The starting design was a 64-residue minibinder that lay with two helices and its terminal loops against Tgr7_1196, a nucleotide-binding protein from Thioalkalivibrio sulfidiphilus. All structures and binding effects here were computed rather than measured, and may be mistaken.

Target sequence: MPSFDVVSEVDMQELRNAVDQTQREIDTRYDFKGTAAAIELNEMELTLFGDAEFQVEQVMDILVQKIAKRGIDVGCLEPGKLEEGGGKARRVVKVLAGIETDTARKIVKLIKEAKLKVQAAIQGDKVRVTGKKRDDLQEVIALLRQADVGLPLQYNNFRD

Starting binder: MSLNPKTSPRARRYFRLYLRKYRRYRRILRRRRGRMSPGERRRVEQRIREFGQIAAPLAAFRPQ

This is the structural model for those sequences.
């Protein structure tokens, strides 16, 4: 039977490249010289630094531009609270990847409520969708592209 | 592997934020062009380009 996977993946090499471009722009811009402006990536967490909230926001704007230009869905970014102290500011930004159980259940529920002619099964950090016809699978994709499940989705591993 | 995105609903919220920033900076440029230094103007124009590129996936928006 035709099938595919619903996943949430981030190309980590492209993400690292976007972070590097962001840091290079920070390093070359005159308005950042002598300031705390910086960006770091550790595993799935970004940390944005600045002298104050406005500069953390400037770093975020640069990052979003570089990520979008490299074809990464900016919806994978989840900004945390601003932390201020010692005349500096920082913000942790999580990179969302993999489909957690609660999100997977939401996806399955959406598919079930739409009464589409498919079966959806949770498999680890992804959801497998199986159906009789390819057109039925395309209806699922169309549904999920409109749904807000809290992170970007991609569709791969198409099988007959 | 390159992720070639179709825009998520979550990304659309980001794009709408940047569309508002784009429009705001366009108004600043229009209203203050004669009172801006060359450096200020260049910075504002750079922001307009950056915000427009980020917001470009929105179907109702076509940046210059």
């Amino acid at each position: 039977m035709p099938s595919f996977d619903v996943v949430s993946e981030v190309d980590m090499q492209e993400l690292r490249n976007a972070v590097d471009q962001t840091q290079r722009e920070i390093d070359t811009r005159y308005d950042f010289k002598g300031t705390a402006a910086a960006i770091e990536l550790n595993e799935m967490e970004l940390t944005l630094f600045g002298d104050a909230e406005f500069q953390v926001e400037q770093v975020m704007d640069i990052l979003v531009q570089k990520i979008a230009k490299r074809g990464i869905d900016v919806g994978c970014l989840e900004p945390g609270k601003l932390e201020e102290g010692g005349g500096k500011a920082r913000r942790v930004v999580k990179v969302l990847a993999g489909i957690e159980t609660d999100t997977a259940r939401k996806i399955v529920k959406l598919i079930k409520e739409a009464k589409l002619k498919v079966q959806a099964a949770i498999q680890g950090d992804k959801v497998r969708v199986t159906g009789k016809k390819r057109d039925d699978l395309q209806e699922v994709i169309a549904l999920l592209r409109q749904a807000d499940v809290g992170l970007p989705l991609q569709y791969n591993n198409f099988r007959d | 592997m390159s992720l070639n995105p179709k825009t998520s609903p979550r990304a659309r919220r980001y794009f709408r934020l940047y569309l508002r920033k784009y429009r705001r900076y366009r108004r600043i440029l229009r209203r203050r062009r004669g009172r801006m230094s060359p450096g200020e103007r260049r910075r504002v124009e750079q922001r307009i380009r950056e915000f427009g590129q980020i917001a470009a996936p929105l179907a109702a928006f076509r940046p210059q």

The binder's Tyr14, Phe15, Tyr18 and Ile54 covered a patch around the target's Met60, Val64 and Val74. Nearby, binder Ser8 hydrogen-bonded to target Asp73, and binder Arg10 to the target's backbone. Each step was compared with the parent sequence, the best design up to that point.

## Step 1: Leu3→His + Lys6→Asp

In the binder's N-terminal loop, Leu3 grazed target Gly71, while Lys6 lay against the similarly charged target Arg145. For binding to the target, the swaps were predicted to be beneficial, and both were kept. His3 made no lasting contact, but Asp6 formed a salt bridge with Arg145. Turning repulsion into attraction plausibly helped, although neither swap was tested alone.

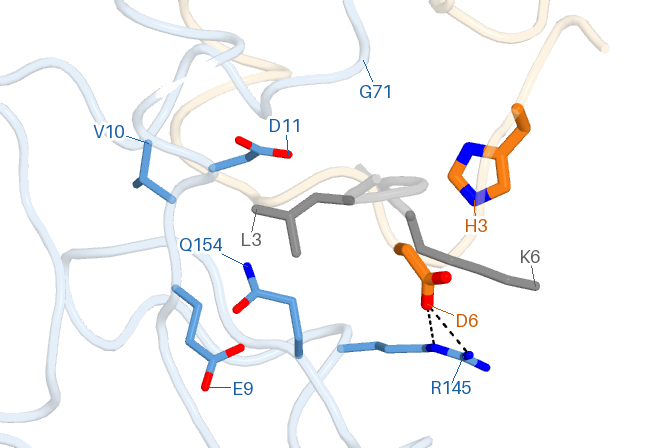
Lys6→Asp + Leu3→His, with old side chains in gray, new ones in orange, and target residues including Gly71 and Arg145 in blue. Each close-up shows one of several predicted models, with close polar atoms joined by dashes; only those that persist from model to model count as bonds in the text.

## Step 2: Arg13→His + Ile54→Ser

Arg13, on the binder's first helix, paired with target Asp148, and Ile54, on the second, rested on target Val64 and Gln65. Compared with the parent sequence, these swaps were predicted to reduce affinity sharply and were dropped. No reliable bound arrangement emerged. Histidine is mostly uncharged and serine is small and polar, so the variant may have lost both a charge pair and hydrophobic packing.

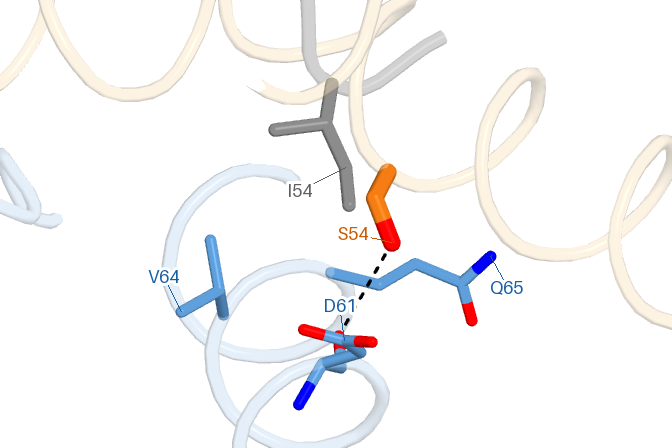
Ile54→Ser beside target Asp61, Val64 and Gln65.

## Step 3: Pro5→Trp + Asp6→Tyr

Both loop residues met target Arg145, Pro5 through packing and Asp6 through its salt bridge. The variant was expected to bind far less strongly and was discarded. The binder shifted, leaving Trp5 on target Gly71 and Tyr6 just brushing target Asp73. Two bulky, neutral rings probably suited the arginine's surroundings poorly.

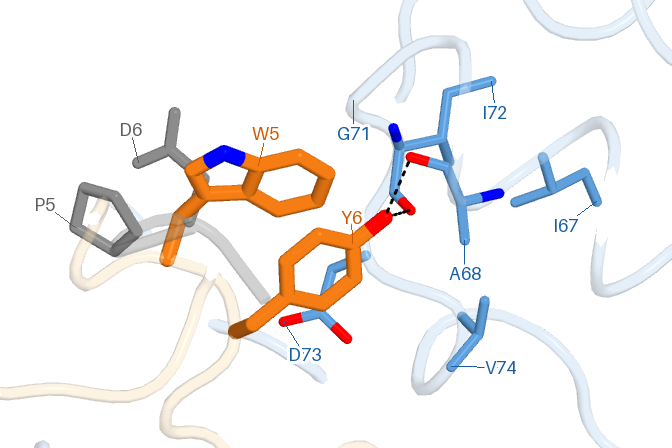
Pro5→Trp + Asp6→Tyr near target Gly71 and Asp73, with the old binder overlaid on the new pose.

## Step 4: Tyr14→Phe + Tyr18→Ala + Glu50→Lys

On the first helix, Tyr14 covered target Met60, Val74 and Gly75 and hydrogen-bonded to the backbone of target Leu77. Binder Tyr18 bonded to target Asp61 and leaned on target Val64, while second-helix Glu50 sat near the like-charged target Glu25. Predicted affinity was far lower than for the parent sequence, which stayed. The variant could not be placed with confidence. Losing both hydroxyls and a ring may have mattered, but the charge reversal's share was unknown.

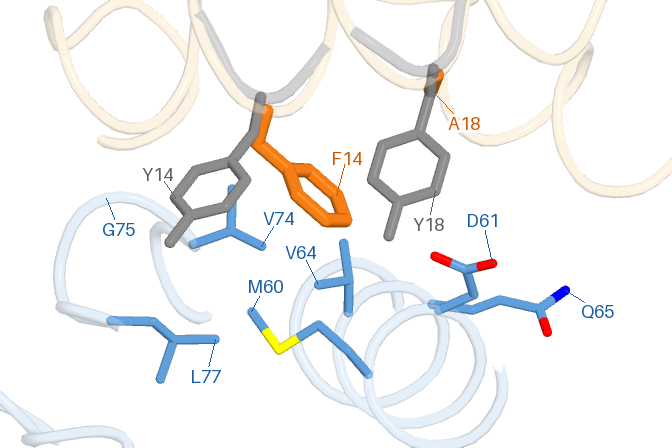
Tyr14→Phe + Tyr18→Ala, overlaid on the earlier pose, with target Asp61, Val64 and Leu77.

## Step 5: Ser8→Leu + Tyr14→Leu + Tyr18→Trp

The same tyrosines changed along with loop residue Ser8, which hydrogen-bonded to target Asp73 and touched target Pro152. The variant's modelled grip was much looser than before, and it was set aside. Its position on the target was uncertain. Leucine side chains cannot hydrogen-bond and tryptophan needs more room than tyrosine, so both polarity and fit may have suffered.

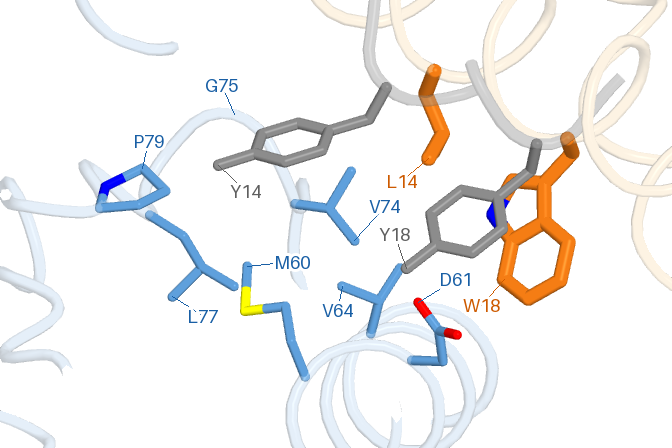
Tyr14→Leu + Tyr18→Trp, overlaid on the earlier pose, with target Met60, Asp61 and Val74.

## Step 6: Glu50→Lys + Ile54→Val

On the second helix, Glu50 faced target Glu25 and Ile54 contacted target Val64 and Gln65. The prediction called binding greatly weakened, so the parent sequence stood. No dependable pose was found, leaving no contacts to explain why a seemingly complementary charge and a small trim fared so poorly.

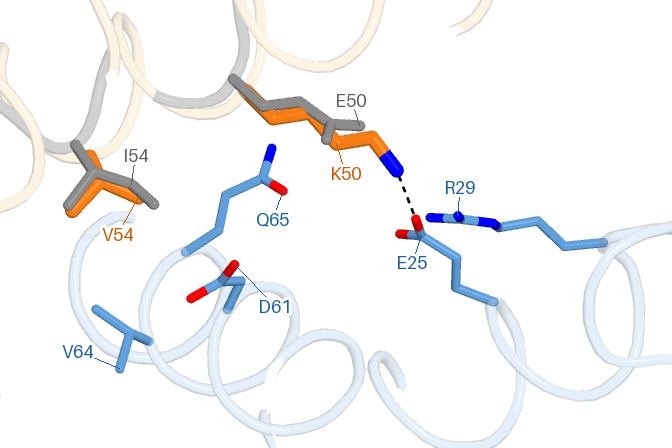
Glu50→Lys + Ile54→Val with target Glu25, Arg29, Val64 and Gln65.

## Step 7: Ala11→Phe + Gln46→Arg

First-helix Ala11 scarcely reached target Asp73, Val74 and Gly75, and second-helix Gln46 had no regular partner. The swaps were computed to benefit binding and joined the parent sequence. Phe11 settled against target Val74, while Arg46 found no stable contact. Binder Pro57 and Leu58 also came against target Ala68, though binder Ser8 and Arg10 lost hydrogen bonds. Broader nonpolar packing may have outweighed that loss.

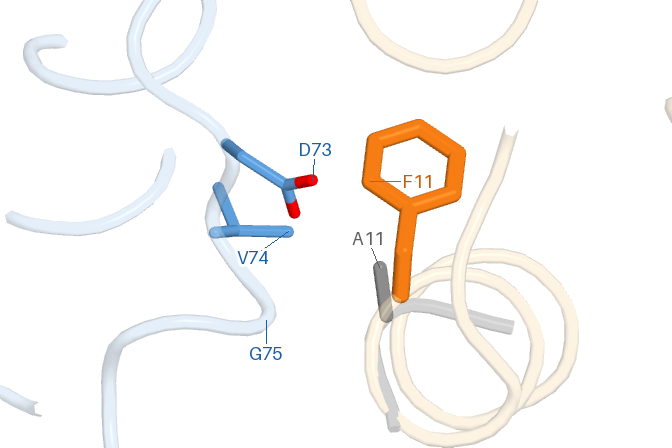
Ala11→Phe beside target Asp73, Val74 and Gly75.

## Step 8: Phe11→His + Phe61→Tyr

Phe11 touched target Val74, and Phe61, in the C-terminal loop, lay across target Gly71, Ile72 and Asp73. Relative to the parent sequence, the pair was predicted to reduce affinity and was not kept. Tyr61 held the same neighbors, and His11 added contact with Asp73 and a hydrogen bond to Val74's backbone. Contacts elsewhere were both gained and lost, giving no clear explanation.

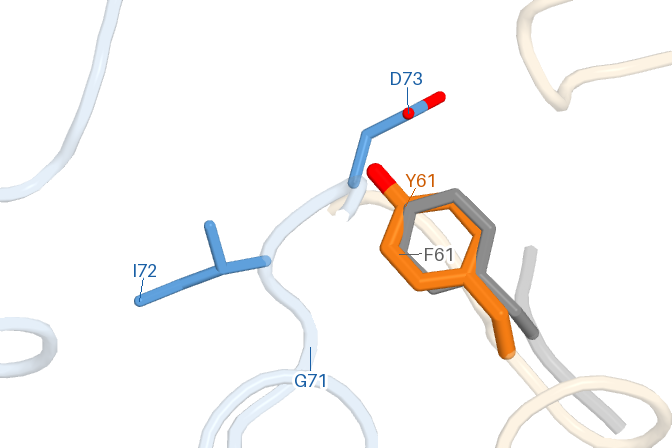
Phe61→Tyr against target Gly71, Ile72 and Asp73.

## Step 9: Arg31→Glu + Glu50→Lys + Pro57→Ala

First-helix Arg31 had no steady partner. On the second helix, Glu50 by now paired with target Arg29, and Pro57 touched target Ala68. The variant was expected to bind about as strongly, so the parent sequence remained. Glu31 stayed free, Lys50 formed a salt bridge with target Asp61, and Ala57 met target Lys69. The exchanged contacts may have roughly balanced.

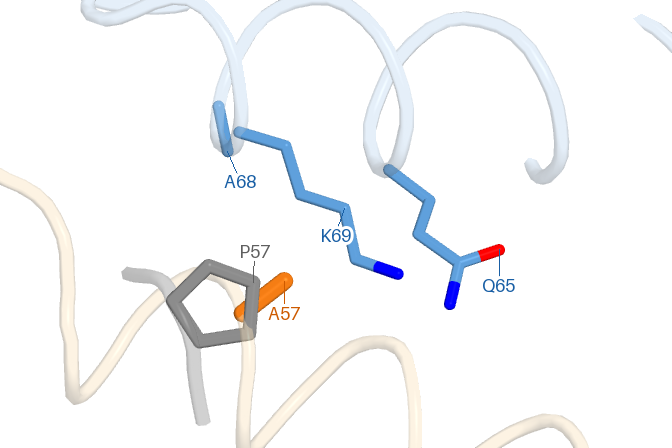
Pro57→Ala near target Gln65, Ala68 and Lys69.

## Step 10: Glu50→Lys + Phe61→Tyr

These swaps replaced the partner of target Arg29 and the ring covering target Gly71 to Asp73. Computed affinity was far lower than the parent sequence's, and neither was adopted. No trustworthy pose emerged to show why. Both variants carrying Tyr61 had now lost ground, casting suspicion on its hydroxyl without isolating it.

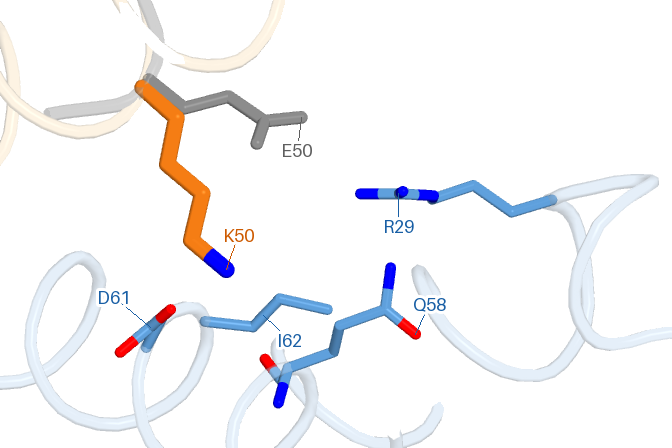
Glu50→Lys, overlaid on the earlier pose, with target Arg29 and Asp61.

## Step 11: Asp6→Gly + Glu50→Asp

Binder Asp6 and Glu50 formed salt bridges with target Arg145 and Arg29, respectively. The predicted grip was about as tight as before, and the parent sequence was retained. The shorter Asp50 lost its partner, but Gly6 made a backbone-to-backbone hydrogen bond with Arg145. That bond and other new contacts, including a salt bridge from binder Arg12 to target Asp148, perhaps compensated.

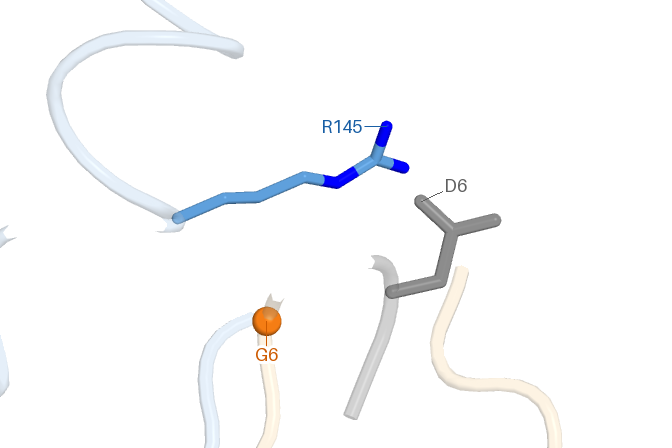
Asp6→Gly beside target Arg145.

## Step 12: Phe11→His + Ile54→Val + Pro57→Ala

Phe11 rested on target Val74, Ile54 on target Asp61 and Gln65, and Pro57 on target Ala68. The prediction called binding improved, and all three swaps were carried forward. His11 touched target Asp73 and Val74, Val54 met target Asp61 and Val64, and Ala57 reached target Gln65 and Lys69. Binder Ser8 and Arg10 regained their hydrogen bonds, while binder Tyr14 and Gln53 lost theirs. Each swap had appeared in an unretained variant, suggesting that these smaller side chains seated the binder better in combination.

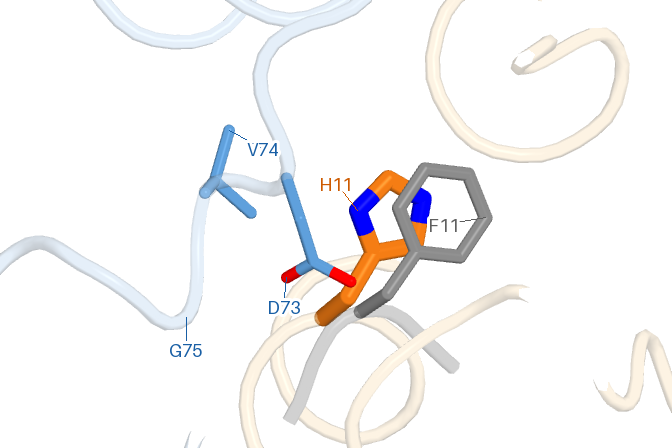
Phe11→His beside target Asp73, Val74 and Gly75.

## Step 13: Ala57→Tyr + Leu58→Trp

Late in the second helix, Ala57 lay against target Gln65 and Lys69, and Leu58 against target Val64, Ala68 and Val74. Compared with the parent sequence, the swaps were predicted to reduce affinity severely and were rejected. No convincing complex was obtained. Two large rings probably crowded this close approach between helices.

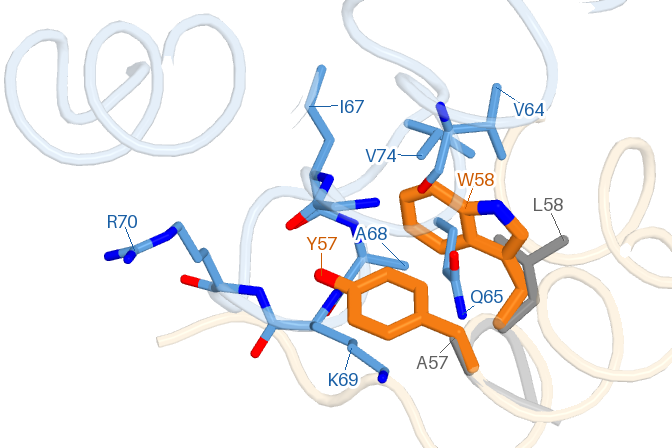
Ala57→Tyr + Leu58→Trp, overlaid on the earlier pose, with target Val64, Ala68 and Lys69.

## Step 14: Glu50→Lys + Leu58→Met

Glu50 still paired with target Arg29, and Leu58 occupied the same nonpolar patch. The variant was expected to bind more strongly and became the parent sequence. Lys50 formed a salt bridge with target Glu25 and a hydrogen bond with target Gln65, while flexible Met58 rested on target Val64. No earlier Lys50 variant had improved, so any benefit from lysine probably depended on its neighbors, perhaps including Met58.

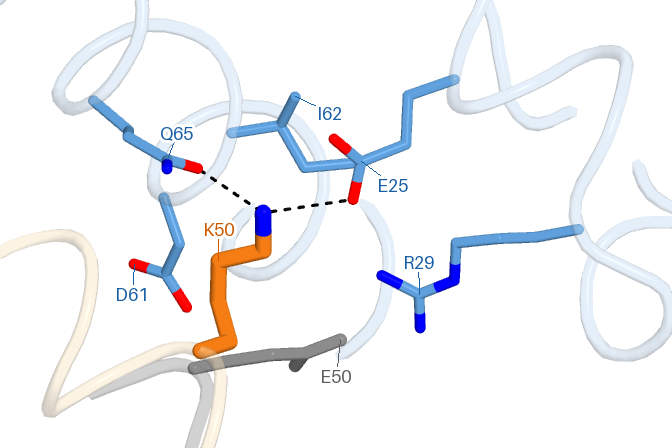
Glu50→Lys with target Glu25, Arg29 and Gln65.

## Step 15: Pro9→Trp + Lys50→Ser + Pro63→Asn

Pro9 began the first helix against target Asp148, Lys50 held target Glu25 and Gln65, and Pro63 in the tail skimmed target Gly71. Predicted affinity was far lower, leaving the parent sequence in place. Trp9 still touched Asp148, but Ser50 and Asn63 had no lasting partners, and binder Gln64 lost its hold on target Arg70 and Gly71. Losing the lysine's bonds and loosening the tail could both have contributed.

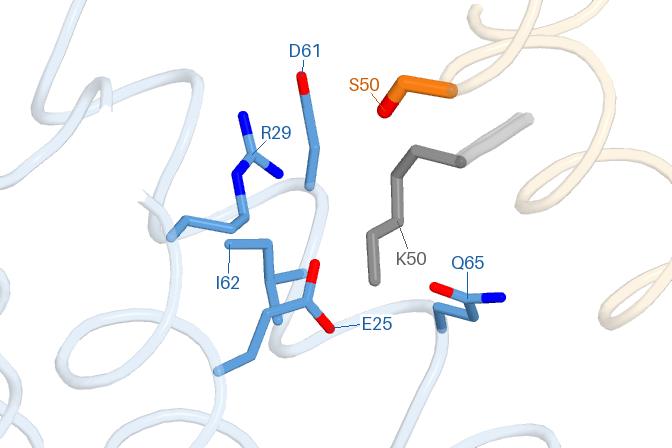
Lys50→Ser with target Glu25 and Gln65.

## Step 16: Ile28→Leu + Phe61→Tyr

First-helix Ile28 made no persistent contact, whereas Phe61 covered target Ala68 and Gly71 to Asp73. The modelled grip was looser than before, and the swaps were dropped. Leu28 remained unengaged, and Tyr61 hydrogen-bonded to Gly71's backbone but no longer touched Ala68. The new bond may not have repaid the cost of stripping water from the hydroxyl, though an effect of Leu28 could not be excluded.

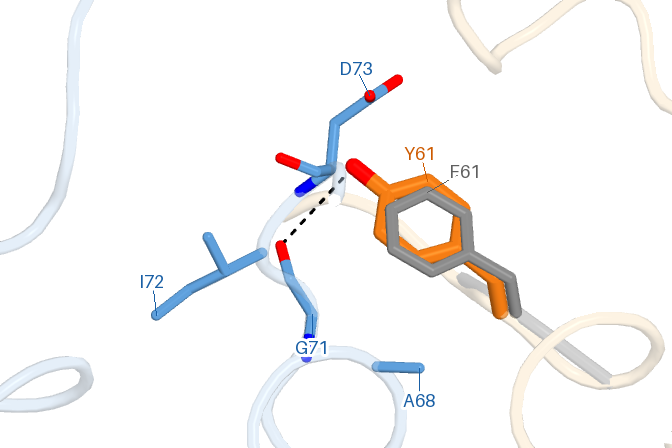
Phe61→Tyr with target Ala68, Gly71, Ile72 and Asp73.

## What the predictions favored

The best design came from step 14, with far better predicted binding than the start. It carried Leu3→His + Lys6→Asp + Ala11→His + Gln46→Arg + Glu50→Lys + Ile54→Val + Pro57→Ala + Leu58→Met.

Final binder: MSHNPDTSPRHRRYFRLYLRKYRRYRRILRRRRGRMSPGERRRVERRIRKFGQVAAAMAAFRPQ

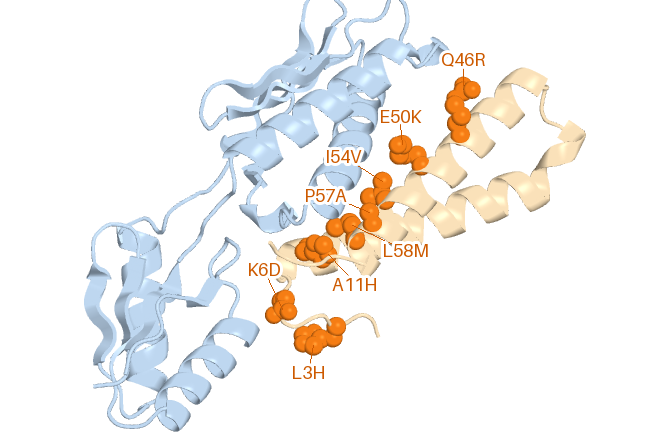
The whole final complex, with the target pale blue, the binder pale orange, and side chains that differ from the start as orange spheres.

At the center, the predictions favored binder Tyr14 and Tyr18 over the target's Val64 and Val74, with Tyr18 also bonding to target Asp61. Beside them, they favored modest nonpolar side chains at binder positions 54, 57 and 58, and the rings of binder His11 and Phe61 against the target's Asp73 loop.

Around the rim, they favored matched charges: binder Asp6 with target Arg145, Arg13 with target Asp148, Arg46 with target Asp31 and, given suitable neighbors, Lys50 with target Glu25. Binder Ser8, Arg10 and Gln64 added hydrogen bonds.

The predictions disfavored variants that replaced both central tyrosines, put paired large rings at binder positions 5 and 6 or 57 and 58, placed serine at 50 or 54, or carried tyrosine at 61. Because every swap came with others, these preferences applied most safely to the combinations in which they appeared.